# Shaping a minibinder for an Okeania phospholipase D-like protein

The target is a phospholipase D-like domain-containing protein from Okeania.

Target sequence: MREYLVKALTEAKNRLMIVSPSIKVNVVDKEFLSNLEATLRRKVKVYIIYGIKGSNSQNDDKSIKQLENLKANHKNLLFDKTENSHRKQIICDDKFAIVTSFNFLSFRADPNLTYRDELGVIIRDKQTIEDLFNSGINLII

Starting binder: MSEEELEAMREVDRLEREALRKLHKLEKVSPDVIVIHDPGPTDADDDSPEDAILELESFLEALDLLERRRERRRRRRRR

Predicted complex (target, then binder):
Amino acid sequence: MREYLVKALTEAKNRLMIVSPSIKVNVVDKEFLSNLEATLRRKVKVYIIYGIKGSNSQNDDKSIKQLENLKANHKNLLFDKTENSHRKQIICDDKFAIVTSFNFLSFRADPNLTYRDELGVIIRDKQTIEDLFNSGINLII
Amino acid sequence: MSEEELEAMREVDRLEREALRKLHKLEKVSPDVIVIHDPGPTDADDDSPEDAILELESFLEALDLLERRRERRRRRRRR
């Protein structure tokens, strides 16, 4: 997943959407913030949408503050919270979308969760990408 | 473990099977779909069964969008 996030940040030319249920420090690190700022300086319209309702995951307050500071300095960053997003998706221009699920194998009733595997799908159909983007925009309103 | 938690875990299992079934079908019929595995440490112990249900439902909605686009293309001559 990390490599697709870096790919999207570096390749986006017009728009980039990142939807995640939570914001964690192991994802929003110095490298991520540096790549994101470079993307914003290229005038890419960036949407970062997150949701926490019903989640045990903790949002990292420092990471949220750093993203709010970028939003204050870059008008092409939309960084908003939604109440109902449990999506993990990345949409890069109209070139690709990535949608992921919860880790299927680690959630089964195994008290020693020793194997974790997250399934995802890469979608390159332009109209499907547009439908996913529009669905993601509706999370904000 | 409460009865609500057990029922949520059963729903997770049901949604997982549905998601795998849809992925398997889409992978066979669409070159625009690539299934990826992202093995590695996750915070699965931090997620509740209720959160897993919502994430799986969101994933299934994305697969439904892909199926609807494929159905429209089949009806048009381009397919």

All structures and effects here come from modelling, and although plausible, none has been checked by experiment.

## The binder's strand, loops and second helix

What does P39I/R69Q do to the starting design? Predicted binding is essentially unchanged. In the binder's loop, Ile39 rests against the target's Asp117, which proline only grazed. On the second helix, Gln69 keeps arginine's contacts with the target's Gln127 and Thr128 and adds a hydrogen bond to Asp131. These additions bring no evident gain, and the start remains the running best.

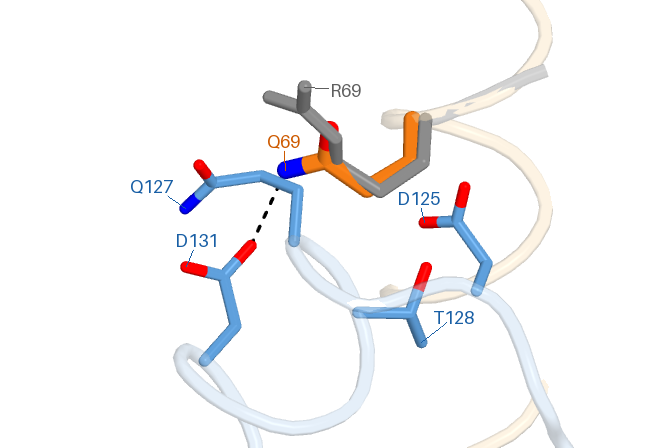
R69Q beside target residues Gln127, Thr128 and Asp131, with the old side chain gray, the new one orange and the target's residues blue. Throughout, dashed lines are the polar contacts of just the one model drawn; only those that persist from model to model count as bonds in the text.

How does I36L/H37R/D51E compare? It is predicted to bind about as tightly. In the binder's strand, Leu36 preserves isoleucine's packing on the target's Tyr4, Gly120 and Ile122, while Arg37 replaces a hydrogen bond to the target's Asp117 with a salt bridge. Helical Glu51 pairs with the target's Lys53, but binder Ala52 loses its contact with the target's Phe102. The mutations are not kept.

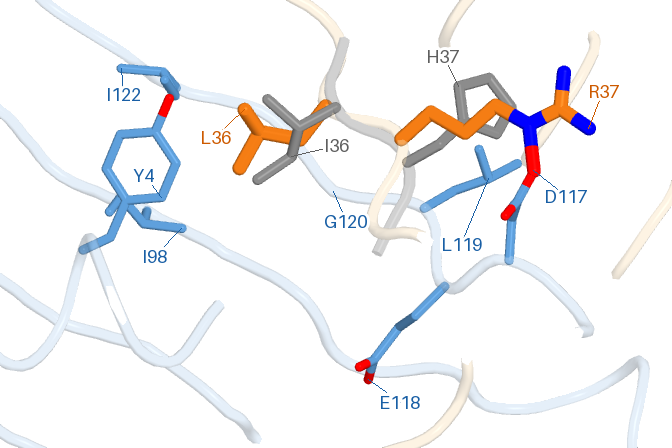
I36L and H37R with target residues Tyr4, Asp117, Leu119, Gly120 and Ile122.

What follows from L23F/D32N/D38E? This set is predicted to diminish binding. Originally, Leu23 on the first helix meets the target's Leu119, loop residue Asp32 bonds to the backbone of the target's Arg124, and strand residue Asp38 bonds to the target's Met1, Asp117 and Glu118. The design cannot be placed reliably, so the responsible mutation is unknown.

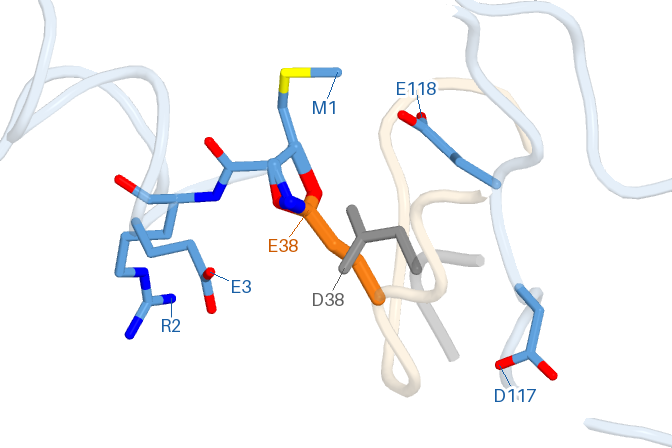
D38E near target residues Met1, Glu3, Asp117 and Glu118.

Does T42A/L65I make a difference? Predicted binding stays level. In the binder's loop, Ala42 exchanges threonine's contact with the target's Arg116 for packing and a backbone hydrogen bond at Thr114. On the second helix, Ile65 touches the target's Asp131 and Leu132 just as leucine does, as suits a swap between similar hydrocarbons. The start still stands.

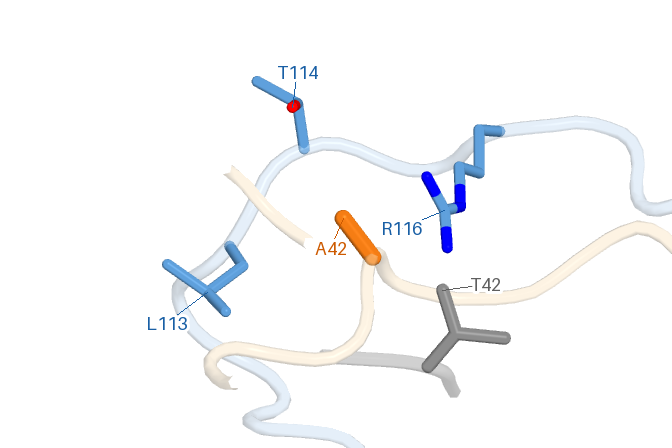
T42A with target residues Leu113, Thr114 and Arg116, the old binder superimposed on the new pose.

## Along the binder's helices

What happens with E16D/D45E/E55P? The design is predicted to bind more weakly. In the start, helical residues Glu16 and Glu55 lie against the target's Phe104 and its His86 and Phe102, respectively, while loop residue Asp45 has no lasting partner. No dependable pose emerges. Proline may disrupt the second helix, though its effect is not isolated.

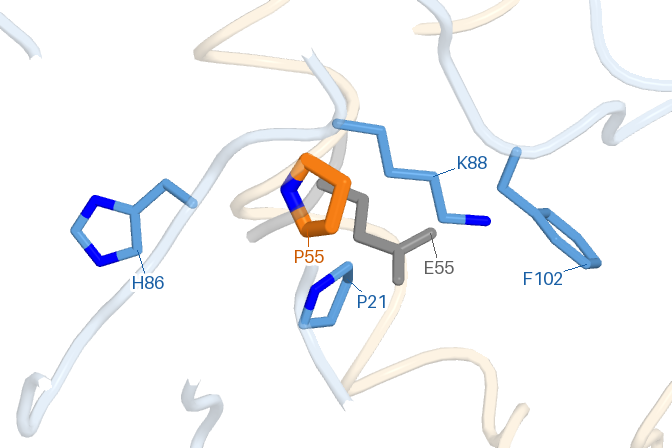
E55P near target residues His86, Lys88 and Phe102.

And D51S/F59N, both on the second helix? The pair is predicted to diminish binding. Binder Asp51 only brushes the target, whereas Phe59 covers the target's Val99, Thr100, Ser101 and Val121. The new arrangement is uncertain, but replacing that broad ring with small, polar asparagine is the likelier cause.

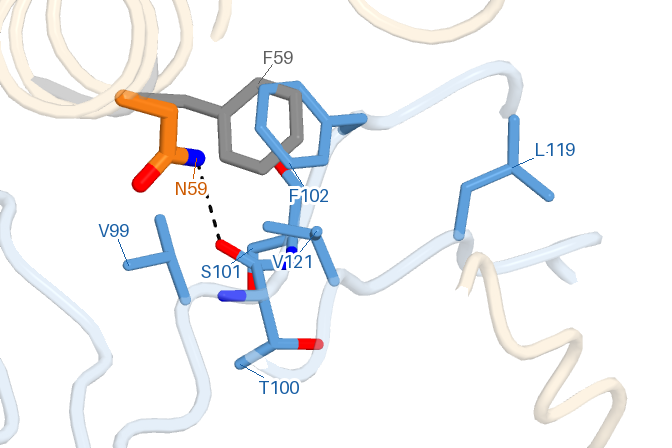
F59N beside target residues Val99, Thr100, Ser101 and Val121.

Where does L23F/D38F/L65K lead? It is predicted to bind much more weakly, and the model finds no convincing placement. The binder's Leu23 gains bulk where it met the target's Leu119, and position 38 loses its polar side chain near the target's Met1. Lys65 puts a charge where leucine touched the target's hydrophobic Leu132. Any of these could contribute.

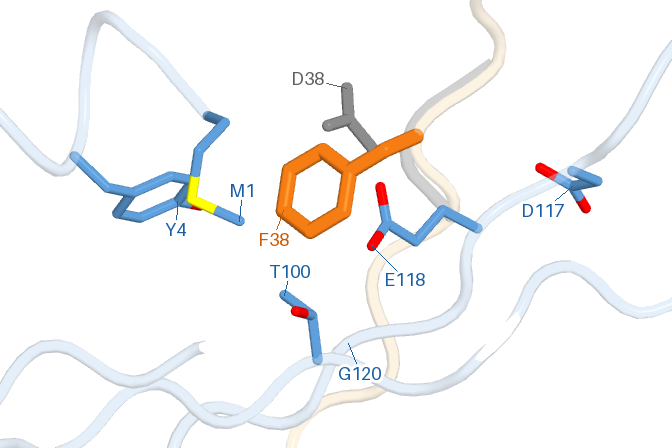
D38F near target residues Met1, Tyr4, Asp117 and Glu118.

How does E16W/A52Y/F59Y fare? Weaker binding is predicted. All three helical side chains grow: position 16 by the target's Phe104, position 52 by its Phe102, and position 59 against its Val99 to Ser101. Crowding or a poorly accommodated tyrosine hydroxyl could be responsible, but without a trustworthy pose this remains conjecture.

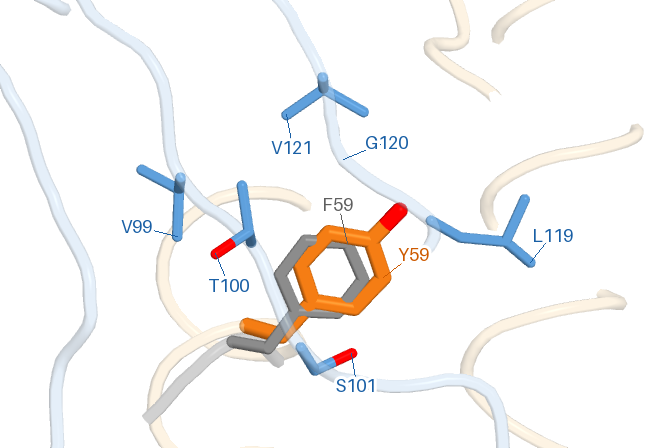
F59Y among target residues Val99, Thr100, Ser101, Leu119 and Val121.

What about L66R/R72K on the second helix? It is predicted to diminish binding. Binder Leu66 nestles against the target's Ile123 and Thr128, while Arg72 scarcely reaches the target's Asp131. The new contacts are unresolved, but a charge on the hydrophobic patch seems more disruptive than a peripheral exchange of basic residues.

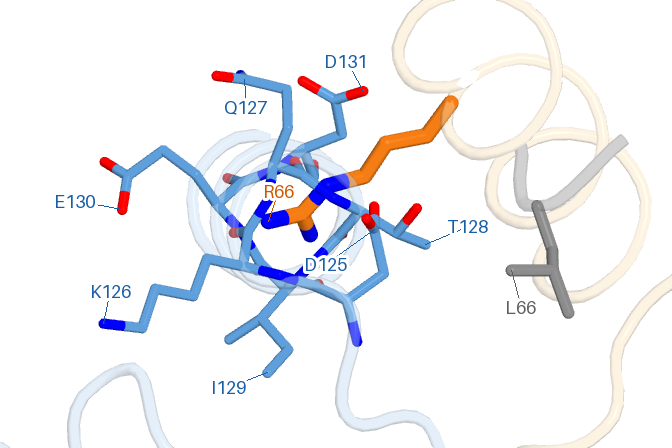
L66R near target residues Asp125, Thr128 and Asp131, the variant superimposed on the earlier design's pose.

## Around the target's Asp117 and Glu118

What is the effect of D38R/E55S? It is predicted to boost binding and becomes the running best. In the strand, Asp38 sat close to the like charge of the target's Glu118. Arg38 keeps the backbone bond there and forms a salt bridge with the target's Glu3. Helical Ser55 gives up most of glutamate's contact with the target's His86 and Phe102. The binder shifts, bringing its Phe59 onto the target's Leu119. Better charge matching is a plausible explanation, although both mutations arrive together.

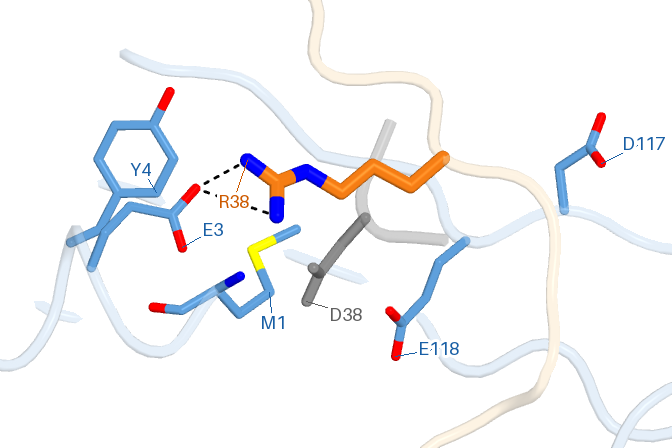
D38R with target residues Met1, Glu3, Asp117 and Glu118.

What does H37N/P39F/D46M do on this background? Predicted binding falls sharply. In the strand, Asn37 loses histidine's hydrogen bond to the target's Asp117 and its packing on Asp117 and Leu119. The binder's loop residues Phe39 and Met46 only skim the target, and the pose moves. Asparagine may be too short to hold a site that histidine and arginine both reach.

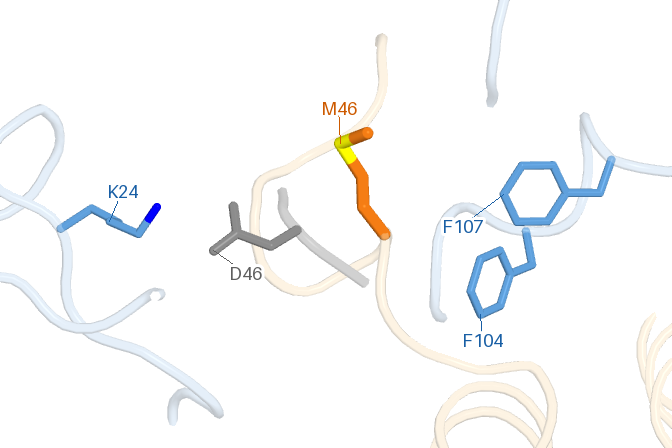
D46M near target residues Lys24, Phe104 and Phe107.

Does R38W/P39H alter the picture? This design is predicted to bind more weakly than the running best. Binder Trp38 retains the backbone bond and packing at the target's Glu118 but loses the salt bridge to Glu3. Binder His39 gains contact with the target's Tyr115 and a hydrogen bond to Asp117, while binder His37 lets go of Asp117. The gains apparently fail to cover the losses.

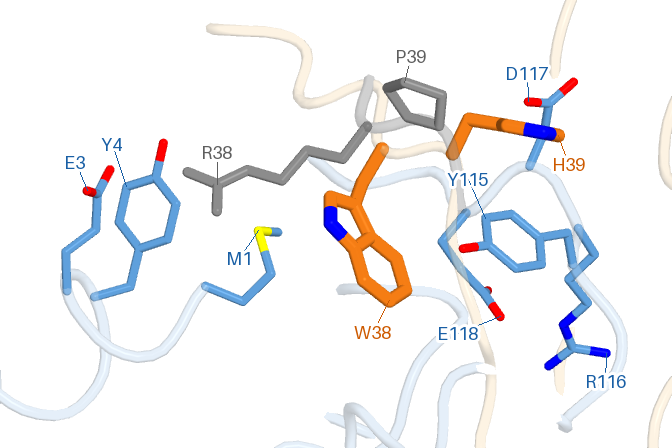
R38W and P39H with target residues Glu3, Tyr115, Asp117 and Glu118.

## The second helix and the neighboring strand

How does V33L/L65I/L66F turn out? It is predicted to bind more tightly, and all three mutations carry forward. Just before the binder's strand, Leu33 maintains contact with the target's Val121. On the helix, Ile65 leans toward the target's Asp131 instead of Leu132, and Phe66 keeps the target's Ile123 and Thr128 while binder Leu63 takes over Val121. Hydrophobic repacking may help, but no single contact explains the gain.

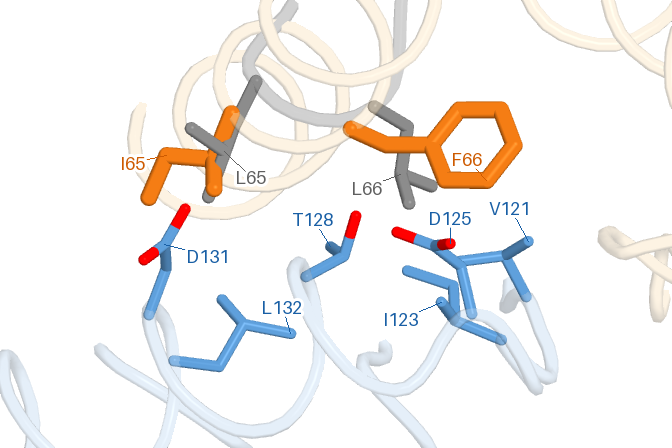
L66F and L65I against target residues Val121, Ile123, Thr128, Asp131 and Leu132.

What comes of R38Y/R69F? The pair is predicted to diminish binding greatly. In the running best, binder Arg38 forms salt bridges with the target's Glu3 and Glu118, and Arg69 forms one with the target's Asp131. Tyr38 bonds to the backbone of the target's Met1, and Phe69 lies against its Gln127 and Asp131. Both rings find contacts, yet leaving these acids without their partners is probably costly.

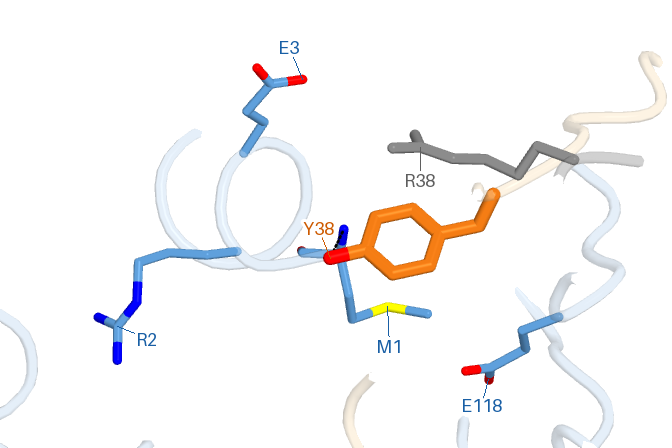
R38Y near target residues Met1, Glu3 and Glu118.

And R38E/R73L? Weaker binding is predicted here. Binder Glu38 keeps the backbone bond to the target's Glu118 and adds a bond to the Met1 backbone, but brings negative charge to an acidic site. On the second helix, Leu73 loses arginine's salt bridge with the target's Asp125. The pose shifts, and either lost charge pairing could matter.

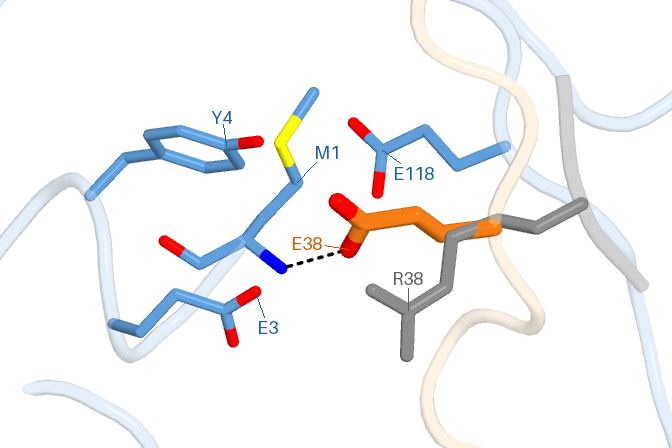
R38E near target residues Met1, Glu3 and Glu118.

What does F66V/R69H bring? It is predicted to boost binding and takes over as the running best. Binder Val66 still touches the target's Ile123 and Thr128. His69 replaces the salt bridge to the target's Asp131 with a hydrogen bond, keeps Gln127 and adds Thr128. Binder Leu33 also reaches the target's Ile123. The smaller pair may fit more snugly, since glutamine's similar contacts at position 69 brought no gain earlier.

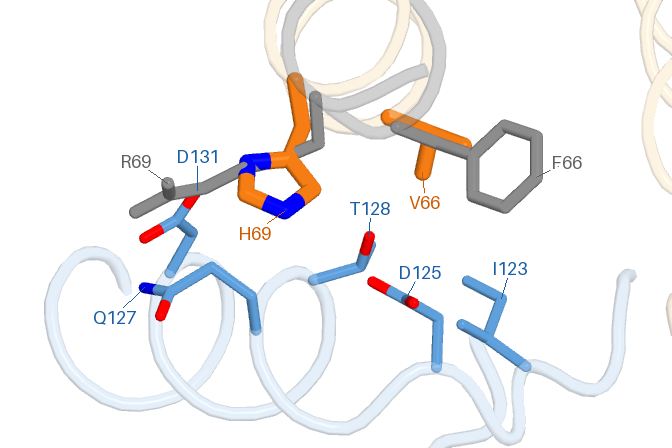
R69H and F66V with target residues Ile123, Gln127, Thr128 and Asp131.

## The edges of the interface

How does A19G/I34T/P39R perform? It is predicted to bind more weakly. On the first helix, glycine, like alanine, hardly meets the target's Leu119. Strand residue Thr34 keeps its hold on the target's Ile122 and adds a hydrogen bond to Arg124, while loop residue Arg39 forms a salt bridge with the target's Asp117. However, binder Glu16, Gly40 and Thr42 lose hydrogen bonds to the target's Arg116 or Asp117. That disturbance, or glycine loosening the helix, may outweigh the additions.

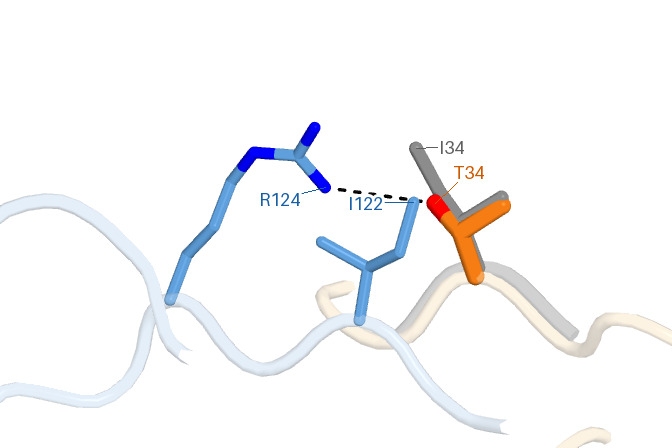
I34T beside target residues Ile122 and Arg124.

What happens with D32R/D51L? It is predicted to diminish binding. The binder's loop position 32 and helical position 51 make only glancing contacts before and after, near the target's Arg124 and His86 respectively. Farther away, binder Thr42 loses hydrogen bonds to the target's Thr114 and Arg116. The local contacts do not explain the decline.

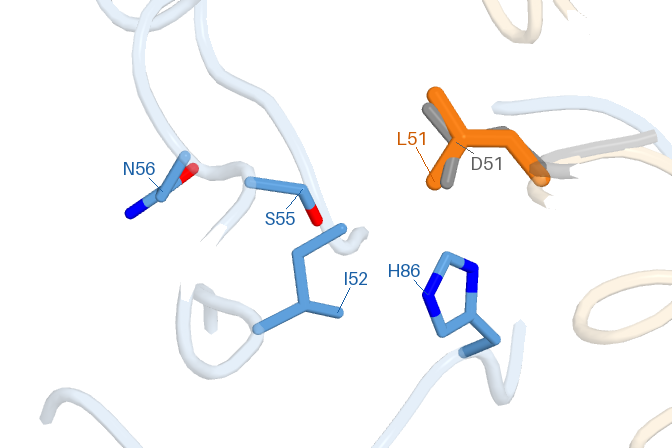
D51L near target residues Ile52, Asn56 and His86.

## What the target wants from a binder

The best design overall carries V33L/D38R/E55S/L65I/L66V/R69H. It is predicted to bind far more tightly than the start, with a confidently modelled interface.

Final binder: MSEEELEAMREVDRLEREALRKLHKLEKVSPDLIVIHRPGPTDADDDSPEDAILSLESFLEALDIVERHRERRRRRRRR

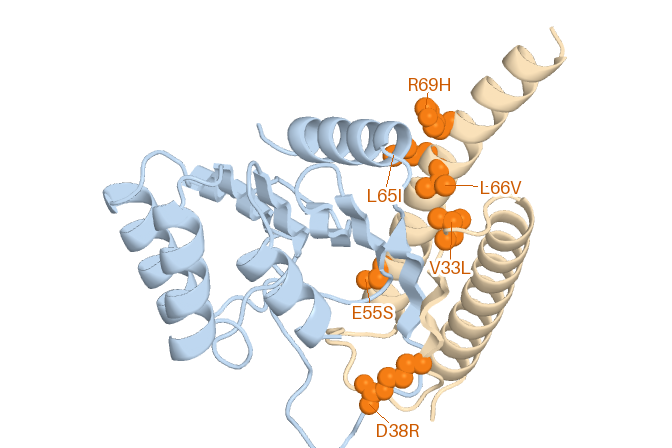
The final complex, with the target pale blue, the binder pale orange and side chains that differ from the start as orange spheres.

The predictions favor a binder strand whose residues 34, 36 and 38 pair through their backbones with the target's Ile122, Gly120 and Glu118. Its side chains should answer the nearby acids: histidine or arginine at 37 for the target's Asp117, and arginine at 38 for its Glu118 and Glu3. The adjoining binder loop adds hydrogen bonds through Gly40 and Thr42.

They also favor hydrophobic packing, with binder Phe59 over the target's Val99 to Ser101 and Leu119, Leu33 and Val66 at its Ile123, and leucine or isoleucine at 65 by its Leu132. Farther along the helix, polar side chains suit the surface: His69 for the target's Asp131 and Arg73 for its Asp125.

The predictions argue against acidic or aromatic residues at binder position 38, asparagine at 37, asparagine or tyrosine at 59, proline at 55, positive charge at 65 or 66, and phenylalanine at 69. Each was tried alongside other mutations, so these cautions remain inferences.